# Designing a minibinder for a DUF296 domain-containing protein

The target is a DUF296 domain-containing protein from Chloroflexota, and the sequence used here may be just one domain of it. Its binding site spans a helix, several strands and nearby loops, mixing nonpolar side chains with acidic and basic ones.

Target sequence: MQTIHFKRGQSYLFRLPPGEDLVVGLYRVCREQNIACGAFQVHGAVRNATVGHLDQESGQVQRRVLDGEHDLVQCTGNVSSEGDSFSVHAYAVLSDREGRVTAGKLLEAEVFVAEVFCQELRGRVPVRTQDPETGLSLWPPA

The starting design is a helical minibinder of 81 residues: SAEEAREAARLRKELFAQIAKVPNPKERAQLRAISEKYLAKAGGKALRMVKLIRHQHHQFRKGAITVKLFEAVVEDIFRRN

Predicted structure:
């Protein structure tokens, strides 16, 4: 049975350096601070993002490259364990200078500004494993 | 052990065969270079390291991570082990 009750751990507020990849930066800070379980949100602006859309039948993620400058209108996600490492999953809503909106799994983006709030959760860290029904790397359901 | 070294060598060959199938030539070269770098440094932990890299490569092939994240995770795994 998946644990669903957690205590609040440390809260973090930080900015990623410009030029770093957003997803790599989130992973790096979580590892440096040993945030093995938590939720985060990011605001800012990025360049040359790639978003993904899950094909629910195949479990494959279809990629879309978003050239140029985009506002990070919303970016939320979580960190948990997978194998010997942490697994960071982020989803974003991005807008370009024409106001066109694209949303999906955030696979990469070069940071221009990235302000991050992260709330650590303390308890039994959920561990992602390959789910036999979907083929995705998932926690057990509640 | 000698058995672990043989298994690591076998899994290494399988991994690089899978990397060779990556369609984008820039990504293929990057994945090969990253994997070679950290397996060369693995020493007595070669079996553990090749298994971890295989897992990350599988996630890459599903489209779930990029080469940039693949590298960051492989480096982190190496440093912690």
């Amino acid at each position: 049975m998946q644990t669903i009750h957690f205590k609040r751990g440390q809260s973090y507020l930080f900015r990623l350096p410009p030029g770093e990849d957003l997803v790599v930066g989130l992973y790096r800070v979580c590892r440096e601070q040993n945030i093995a379980c938590g939720a985060f949100q990011v605001h800012g602006a990025v360049r040359n993002a790639t978003v993904g859309h899950l094909d629910q039948e195949s479990g494959q993620v279809q990629r879309r490259v978003l050239d140029g400058e985009h506002d990070l209108v919303q970016c939320t996600g979580n960190v948990s364990s997978e194998g010997d490492s942490f697994s960071v999953h982020a989803y974003a809503v991005l807008s370009d200078r024409e106001g066109r909106v694209t949303a999906g799994k955030l696979l990469e983006a070069e940071v221009f500004v990235a302000e991050v709030f992260c709330q650590e959760l303390r308890g039994r860290v959920p561990v992602r494993t390959q789910d036999p029904e979907t083929g995705l790397s998932l926690w057990p359901p509640a | 052990s000698a058995e672990e070294a043989r298994e690591a060598a076998r899994l290494r060959k399988e991994l690089f065969a899978q990397i060779a199938k990556v369609p984008n030539p820039k990504e293929r070269a990057q994945l090969r270079a990253i994997s070679e770098k950290y397996l060369a440094k693995a020493g007595g932990k070669a079996l553990r390291m090749v298994k971890l890299i295989r897992h990350q490569h599988h996630q890459f092939r599903k489209g779930a991570i990029t080469v940039k994240l693949f590298e960051a995770v492989v480096e982190d795994i190496f440093r912690r082990n």

All structures and binding outcomes below are computed, and none comes from an experiment. Each design is made from, and compared with, the best one so far, called the template. Substitutions always refer to the binder.

## 1. Gln59Leu/Leu69Tyr

What does Gln59Leu in helix 3 do together with Leu69Tyr in helix 4?

The pair is predicted to boost binding, and this design becomes the template. Leu69 lies against target Val23, Val24 and Tyr27. Tyrosine gives up Val24 but adds a hydrogen bond to the backbone of target Val88, plausibly anchoring its ring in the nonpolar patch. Binder Leu59 only grazes target Glu82 and Ser137, though its contribution cannot be separated out.

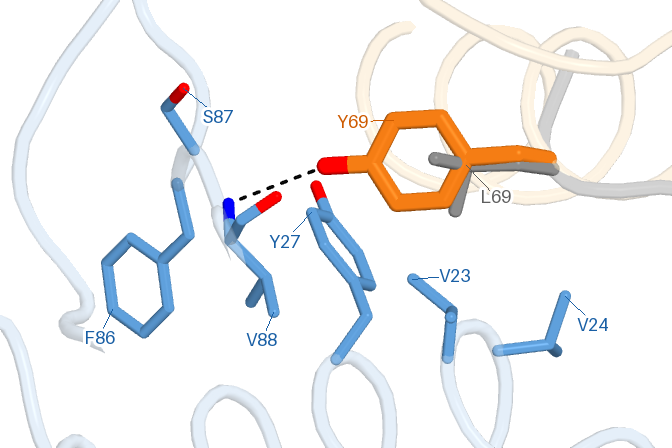
Leu69Tyr with the old side chain in gray, the new one in orange, and target Val23, Val24, Tyr27 and Val88 among the residues in blue. In every panel, a dashed line is a polar contact in that particular model; only those that persist from model to model count as bonds in the text.

## 2. Thr66Ser/Ile77Leu

How does the binder respond to Thr66Ser, in the loop before helix 4, and Ile77Leu, within that helix?

It scores above the template, and both substitutions are carried forward. Ile77 touches target Ser85, whereas leucine, which branches farther from the backbone, also reaches Asp84. The smaller Ser66 sheds threonine's packing against target Leu107 but stays beside Glu108. Binder Phe60 also gains contact with target Arg63, including a backbone hydrogen bond, so either substitution may improve the fit.

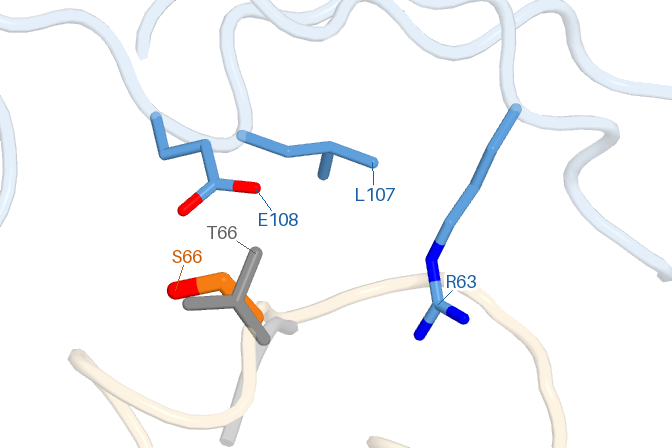
Thr66Ser beside target Arg63, Leu107 and Glu108.

## 3. Glu27Trp/Leu52Tyr

What follows from placing aromatic rings in helices 2 and 3 with Glu27Trp/Leu52Tyr?

The calculation favors this design, making it the new template. Binder Trp27 rests against target Arg63, which glutamate only brushes. Tyr52 turns leucine's marginal contact with target Asp84 into close packing and a hydrogen bond. Together these gains appear to outweigh the lost salt bridge between binder Arg48 and that aspartate.

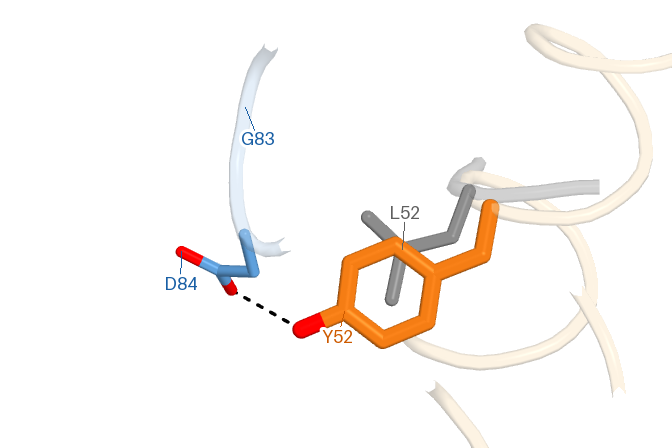
Leu52Tyr beside target Gly83 and Asp84.

## 4. Trp27Gln/Arg80Glu

How does Trp27Gln fare alongside Arg80Glu, a charge reversal at the end of helix 4?

The design scores below the template. Glu80 replaces a like-charge pairing with a salt bridge to target Arg31, which should be favorable. However, binder Gln27 loses touch with target Arg63, and binder Tyr52 shifts from target Asp84 to Ser85. The new charge pair apparently cannot offset the other changes.

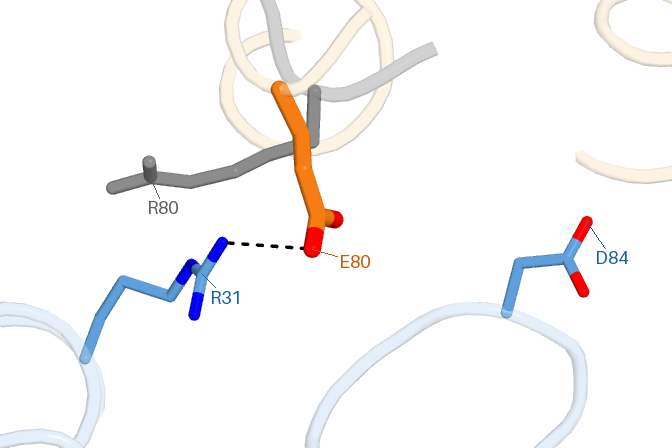
Arg80Glu with target Arg31 and Asp84.

## 5. His58Ser/Tyr69Val

What happens when His58Ser/Tyr69Val shortens side chains in helices 3 and 4?

Predicted binding diminishes sharply. Val69 retains target Val23 but loses Tyr27 and the hydrogen bond to Val88, while binder Trp27 and Tyr52 leave their usual partners. Since His58 only skims target Gln130, removal of the tyrosine is the likelier cause.

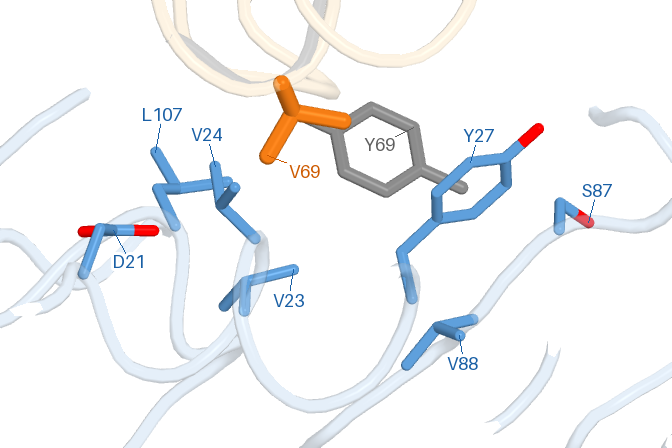
Tyr69Val among target residues including Val23, Val24, Tyr27 and Val88.

## 6. Tyr52Phe/Ala72Asn

What is the effect of Tyr52Phe/Ala72Asn, which removes a hydroxyl from helix 3 and adds an amide to helix 4?

It is predicted to be deleterious. Phe52 lies against target Asp84 and Ser85 but cannot make tyrosine's hydrogen bond. Asn72 keeps alanine's contact with target Val24 and adds Tyr27, perhaps at the cost of drawing a polar group out of water. Either substitution could be responsible.

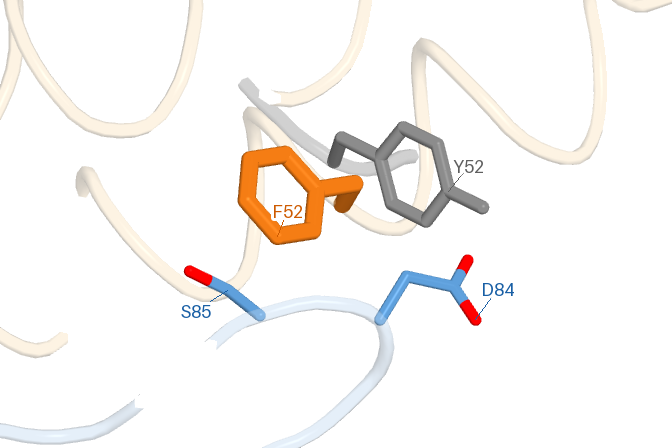
Tyr52Phe next to target Asp84 and Ser85.

## 7. Lys62His/Asp76Val

How do Lys62His, at the end of helix 3, and Asp76Val, in helix 4, compare with the template?

They give a far poorer predicted binder. Asp76 forms a hydrogen bond with target Tyr27 and a salt bridge with Arg31; valine touches both but can make neither bond. His62 loses the backbone-to-backbone hydrogen bond with target Val61, leaving only glancing contacts. Both losses probably matter.

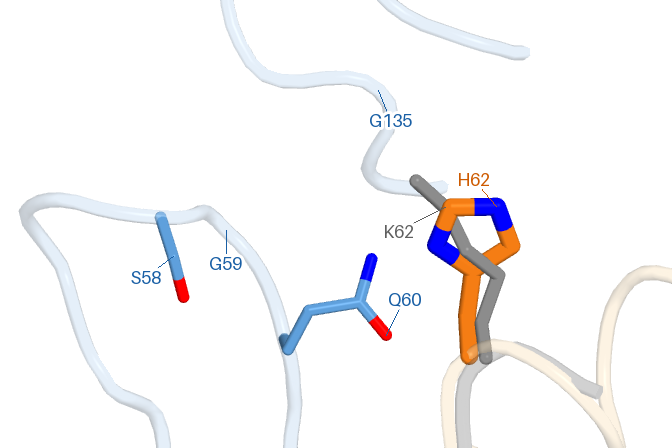
Lys62His near target Ser58, Gly59, Gln60 and Gly135.

## 8. Ser66Thr/Tyr69Leu

What comes of restoring two starting residues with Ser66Thr/Tyr69Leu?

The calculation disfavors the pair. Leu69 regains target Val24 but has no hydroxyl to offer the Val88 backbone. In the current template, Ser66 hydrogen-bonds to the backbone of target Leu107, whereas threonine merely leans on that residue. Binder Phe60 also loses its packing against target Arg63. Extra nonpolar contact seems a poor trade for these interactions.

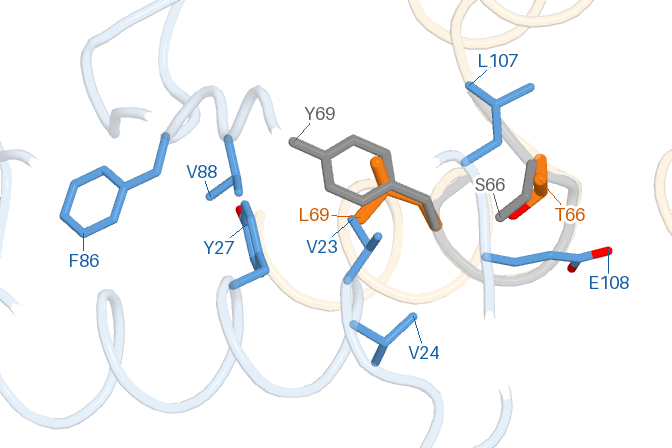
Tyr69Leu and Ser66Thr with target Val23, Val24, Tyr27, Val88, Leu107 and Glu108.

## 9. Leu77Ile/Arg80Leu

Where does Leu77Ile/Arg80Leu, toward the end of helix 4, leave the design?

It scores far below the template. Ile77 makes no lasting contact where leucine meets target Asp84 and Ser85. Leu80 still touches target Arg31 and removes the like-charge pairing, but binder Trp27 and Tyr52 disengage from target Arg63 and Asp84. These distant losses suggest a wider shift in how the binder sits.

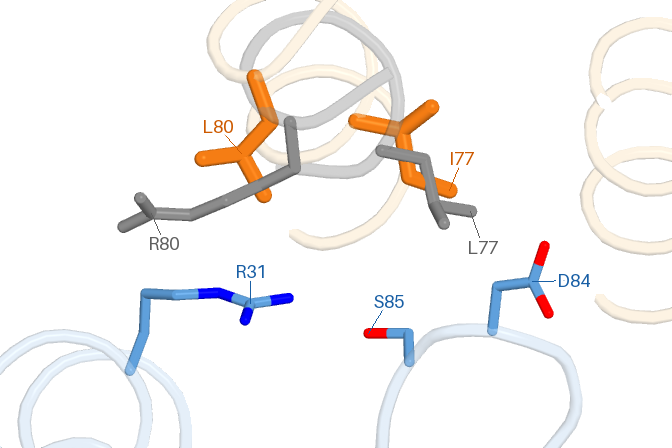
Arg80Leu and Leu77Ile with target Arg31, Asp84 and Ser85.

## 10. His58Glu/Leu77Ala

What does His58Glu/Leu77Ala do by adding a charge to helix 3 and trimming helix 4?

It is predicted to diminish binding. Alanine seems too short to reach target Asp84 and Ser85, and Glu58 loses histidine's faint contact with target Gln130. Binder Tyr52 also moves its hydrogen bond from target Asp84 to Ser85.

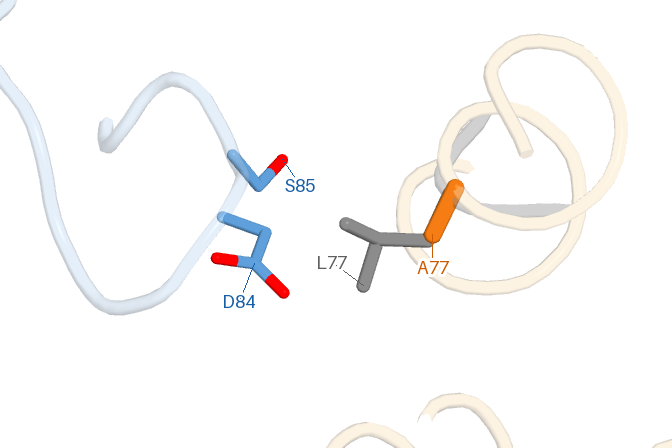
Leu77Ala opposite target Asp84 and Ser85.

## 11. Leu77Met/Asn81Ser

How does Leu77Met perform with Asn81Ser at the binder's C-terminus?

The pair is predicted to be neutral, so the template stays. Flexible Met77 still reaches target Asp84, though not Ser85, and Ser81 gives up only a slight contact with that aspartate. Binder Tyr52 moves from target Asp84 to Ser85, suggesting that its hydrogen bond is not indispensable.

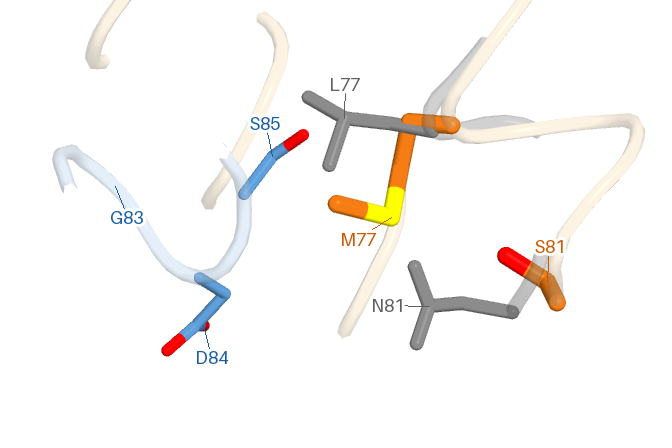
Leu77Met and Asn81Ser by target Gly83, Asp84 and Ser85.

## 12. His58Ala/Leu77Phe

What results when His58Ala/Leu77Phe takes a ring from helix 3 and puts one on helix 4?

The design scores about level with the template and is not adopted. Phe77, like methionine, keeps target Asp84 but loses Ser85, so this position seems to accept several large nonpolar shapes. Ala58 drops the marginal contact with target Gln130 at no evident cost.

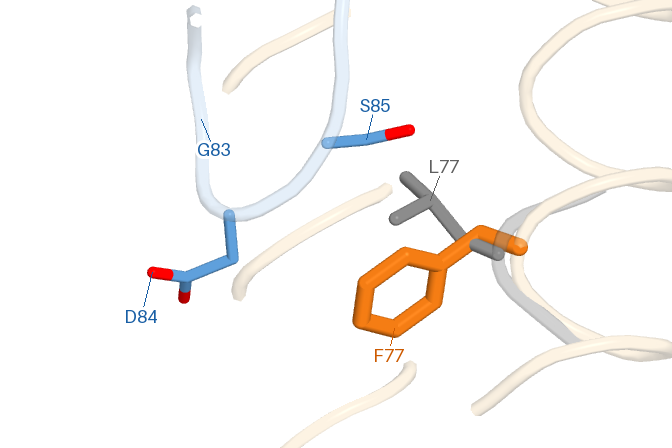
Leu77Phe by target Gly83, Asp84 and Ser85.

## 13. Tyr52Arg/Tyr69Ile

What happens when Tyr52Arg/Tyr69Ile replaces both interface tyrosines?

The result is a poorer predicted binder. Arg52 exchanges tyrosine's hydrogen bond and packing for a salt bridge with target Asp84. Ile69 touches target Val23 and Val24 but misses Tyr27 and Val88. Nearby, binder Ser66 loses its bond to target Leu107, and binder Ala72 parts from target Val24, hinting that isoleucine unsettles its neighbors.

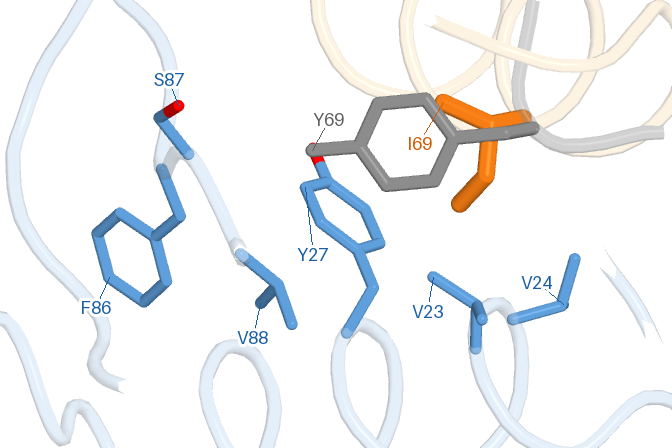
Tyr69Ile facing target Val23, Val24, Tyr27 and Val88.

## 14. Leu59Asp/Gly63Glu

How does Leu59Asp/Gly63Glu fare, with new acids in helix 3 and the following loop?

It is strongly disfavored by the calculation. Both original residues touch the target only lightly. Binder Glu63 gains a salt bridge with target Arg63, but binder Phe60 loses its backbone hydrogen bond and packing there. Asp59 bonds to target Ser137 while sitting near the negative Glu82. Charge repulsion and the loss of a compact, flexible glycine are both plausible causes.

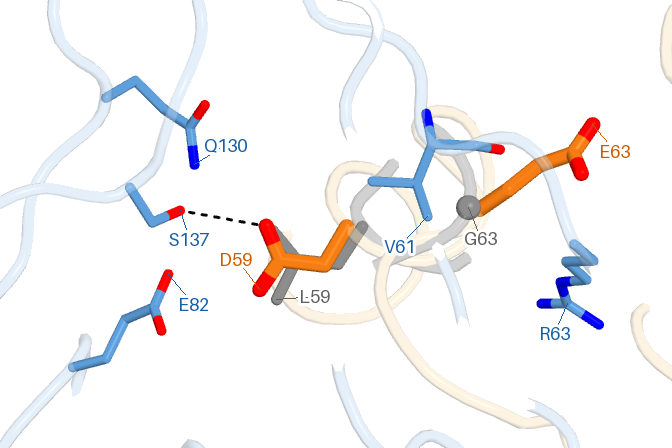
Gly63Glu and Leu59Asp with target Val61, Arg63, Glu82 and Ser137.

## 15. Val73Glu/Arg80Asn

What is the effect of Val73Glu/Arg80Asn along helix 4?

It is predicted to be highly deleterious. Glu73 keeps valine's contact with target Tyr27 and adds hydrogen bonds to it and to Ser85, but these may not repay the cost of partly burying a charge. Asn80 still meets target Arg31, while binder Tyr52 and Leu77 both lose target Asp84.

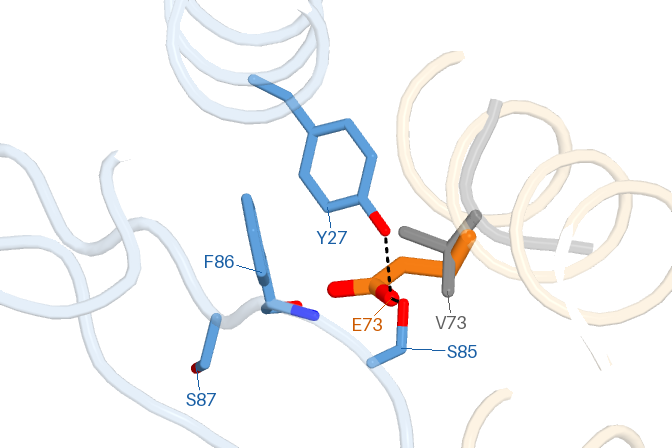
Val73Glu near target Tyr27, Ser85, Phe86 and Ser87.

## 16. Trp27Glu/Arg80Tyr

How does Trp27Glu, a return to the starting residue in helix 2, combine with Arg80Tyr?

Predicted binding is essentially unchanged, and the template is retained. Binder Glu27 loses tryptophan's contact with target Arg63, while Tyr80 lies against target Arg31 without a like charge. A loss and a gain may cancel, or neither substitution may matter much.

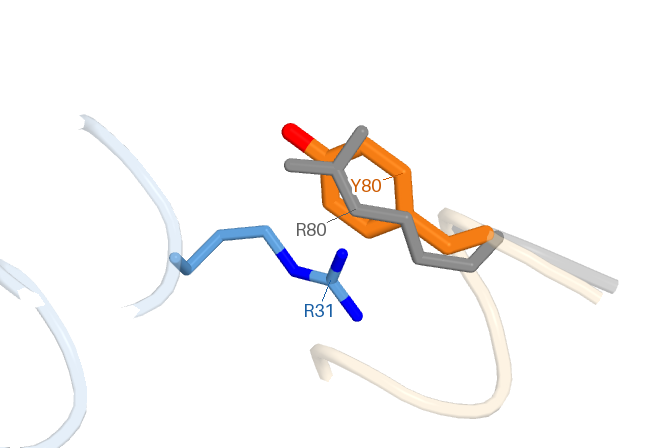
Arg80Tyr beside target Arg31.

## 17. Tyr52Leu/Ser66Thr

What follows when Tyr52Leu/Ser66Thr restores starting residues in helix 3 and the loop?

The design scores below the template. Leu52 still touches target Asp84, and Thr66 touches target Leu107 and Glu108, but each loses its predecessor's hydrogen bond. Binder Phe60 no longer rests against target Arg63. A recovered salt bridge from binder Arg48 to target Asp84 apparently fails to compensate.

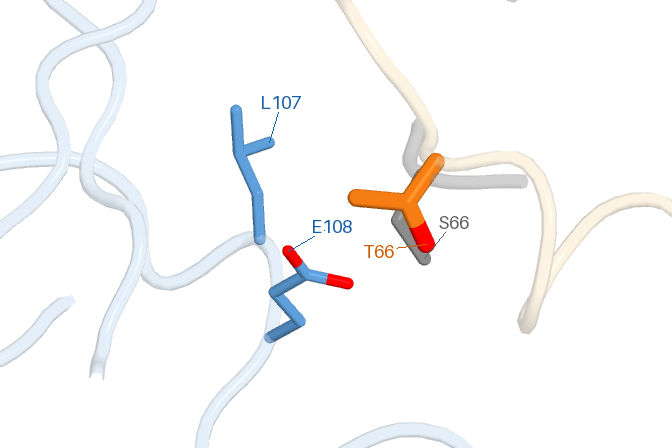
Ser66Thr next to target Leu107 and Glu108.

## 18. Phe60Leu/Ser66Thr

What happens when Ser66Thr is paired with Phe60Leu in helix 3?

The pair is predicted to diminish binding greatly. Leu60 loses both the packing and the backbone hydrogen bond with target Arg63, and Thr66 again lacks the bond to target Leu107. Binder Trp27 and Tyr52 also leave their usual partners. The drop exceeds those of the other Ser66Thr designs, suggesting that the phenylalanine ring helps seat the binder.

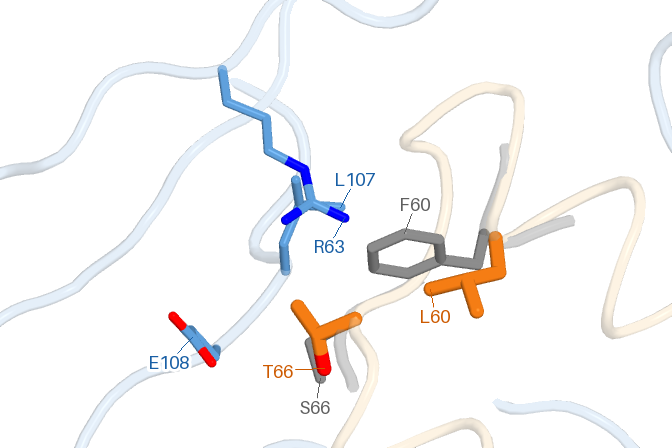
Ser66Thr and Phe60Leu with target Arg63, Leu107 and Glu108.

## The overall best design

Design 3 is the best predicted binder and scores far above the start. It carries Glu27Trp/Leu52Tyr/Gln59Leu/Thr66Ser/Leu69Tyr/Ile77Leu, and its interface is modelled with confidence.

Final sequence: SAEEAREAARLRKELFAQIAKVPNPKWRAQLRAISEKYLAKAGGKALRMVKYIRHQHHLFRKGAISVKYFEAVVEDLFRRN

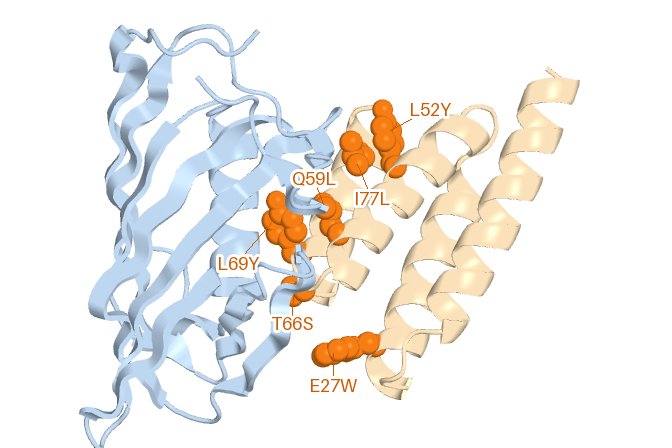
The whole final complex, with the target in pale blue, the binder in pale orange and side chains that differ from the start as orange spheres.

## What this target wants from a binder

Because the substitutions come in pairs, preferences at single positions are inferences. On binder helix 4, the predictions favor Tyr69, which combines nonpolar contact with a hydrogen bond to target Val88. They also favor nonpolar Ala72 and Val73, and acidic Asp76 facing target Tyr27 and Arg31. Position 77 suits leucine, with methionine or phenylalanine tolerated.

In helix 3 and the following loop, the predictions favor Tyr52 beside target Asp84, aromatic Phe60 against target Arg63, and small Gly63 and Ser66. Backbone hydrogen bonds from binder Phe60, Lys62, Ala64 and Ile65 tie this stretch to the target's strands. Binder His55 and Lys68 meet target Glu82 and Glu108, although no alternatives are tested. Binder positions 27, 58, 80 and 81 tolerate some change.

The predictions argue against aliphatic residues at binder position 69, threonine at 66, isoleucine or alanine at 77, and acids at 59, 63 or 73. They also caution against adding a salt bridge at the expense of existing packing and hydrogen bonds.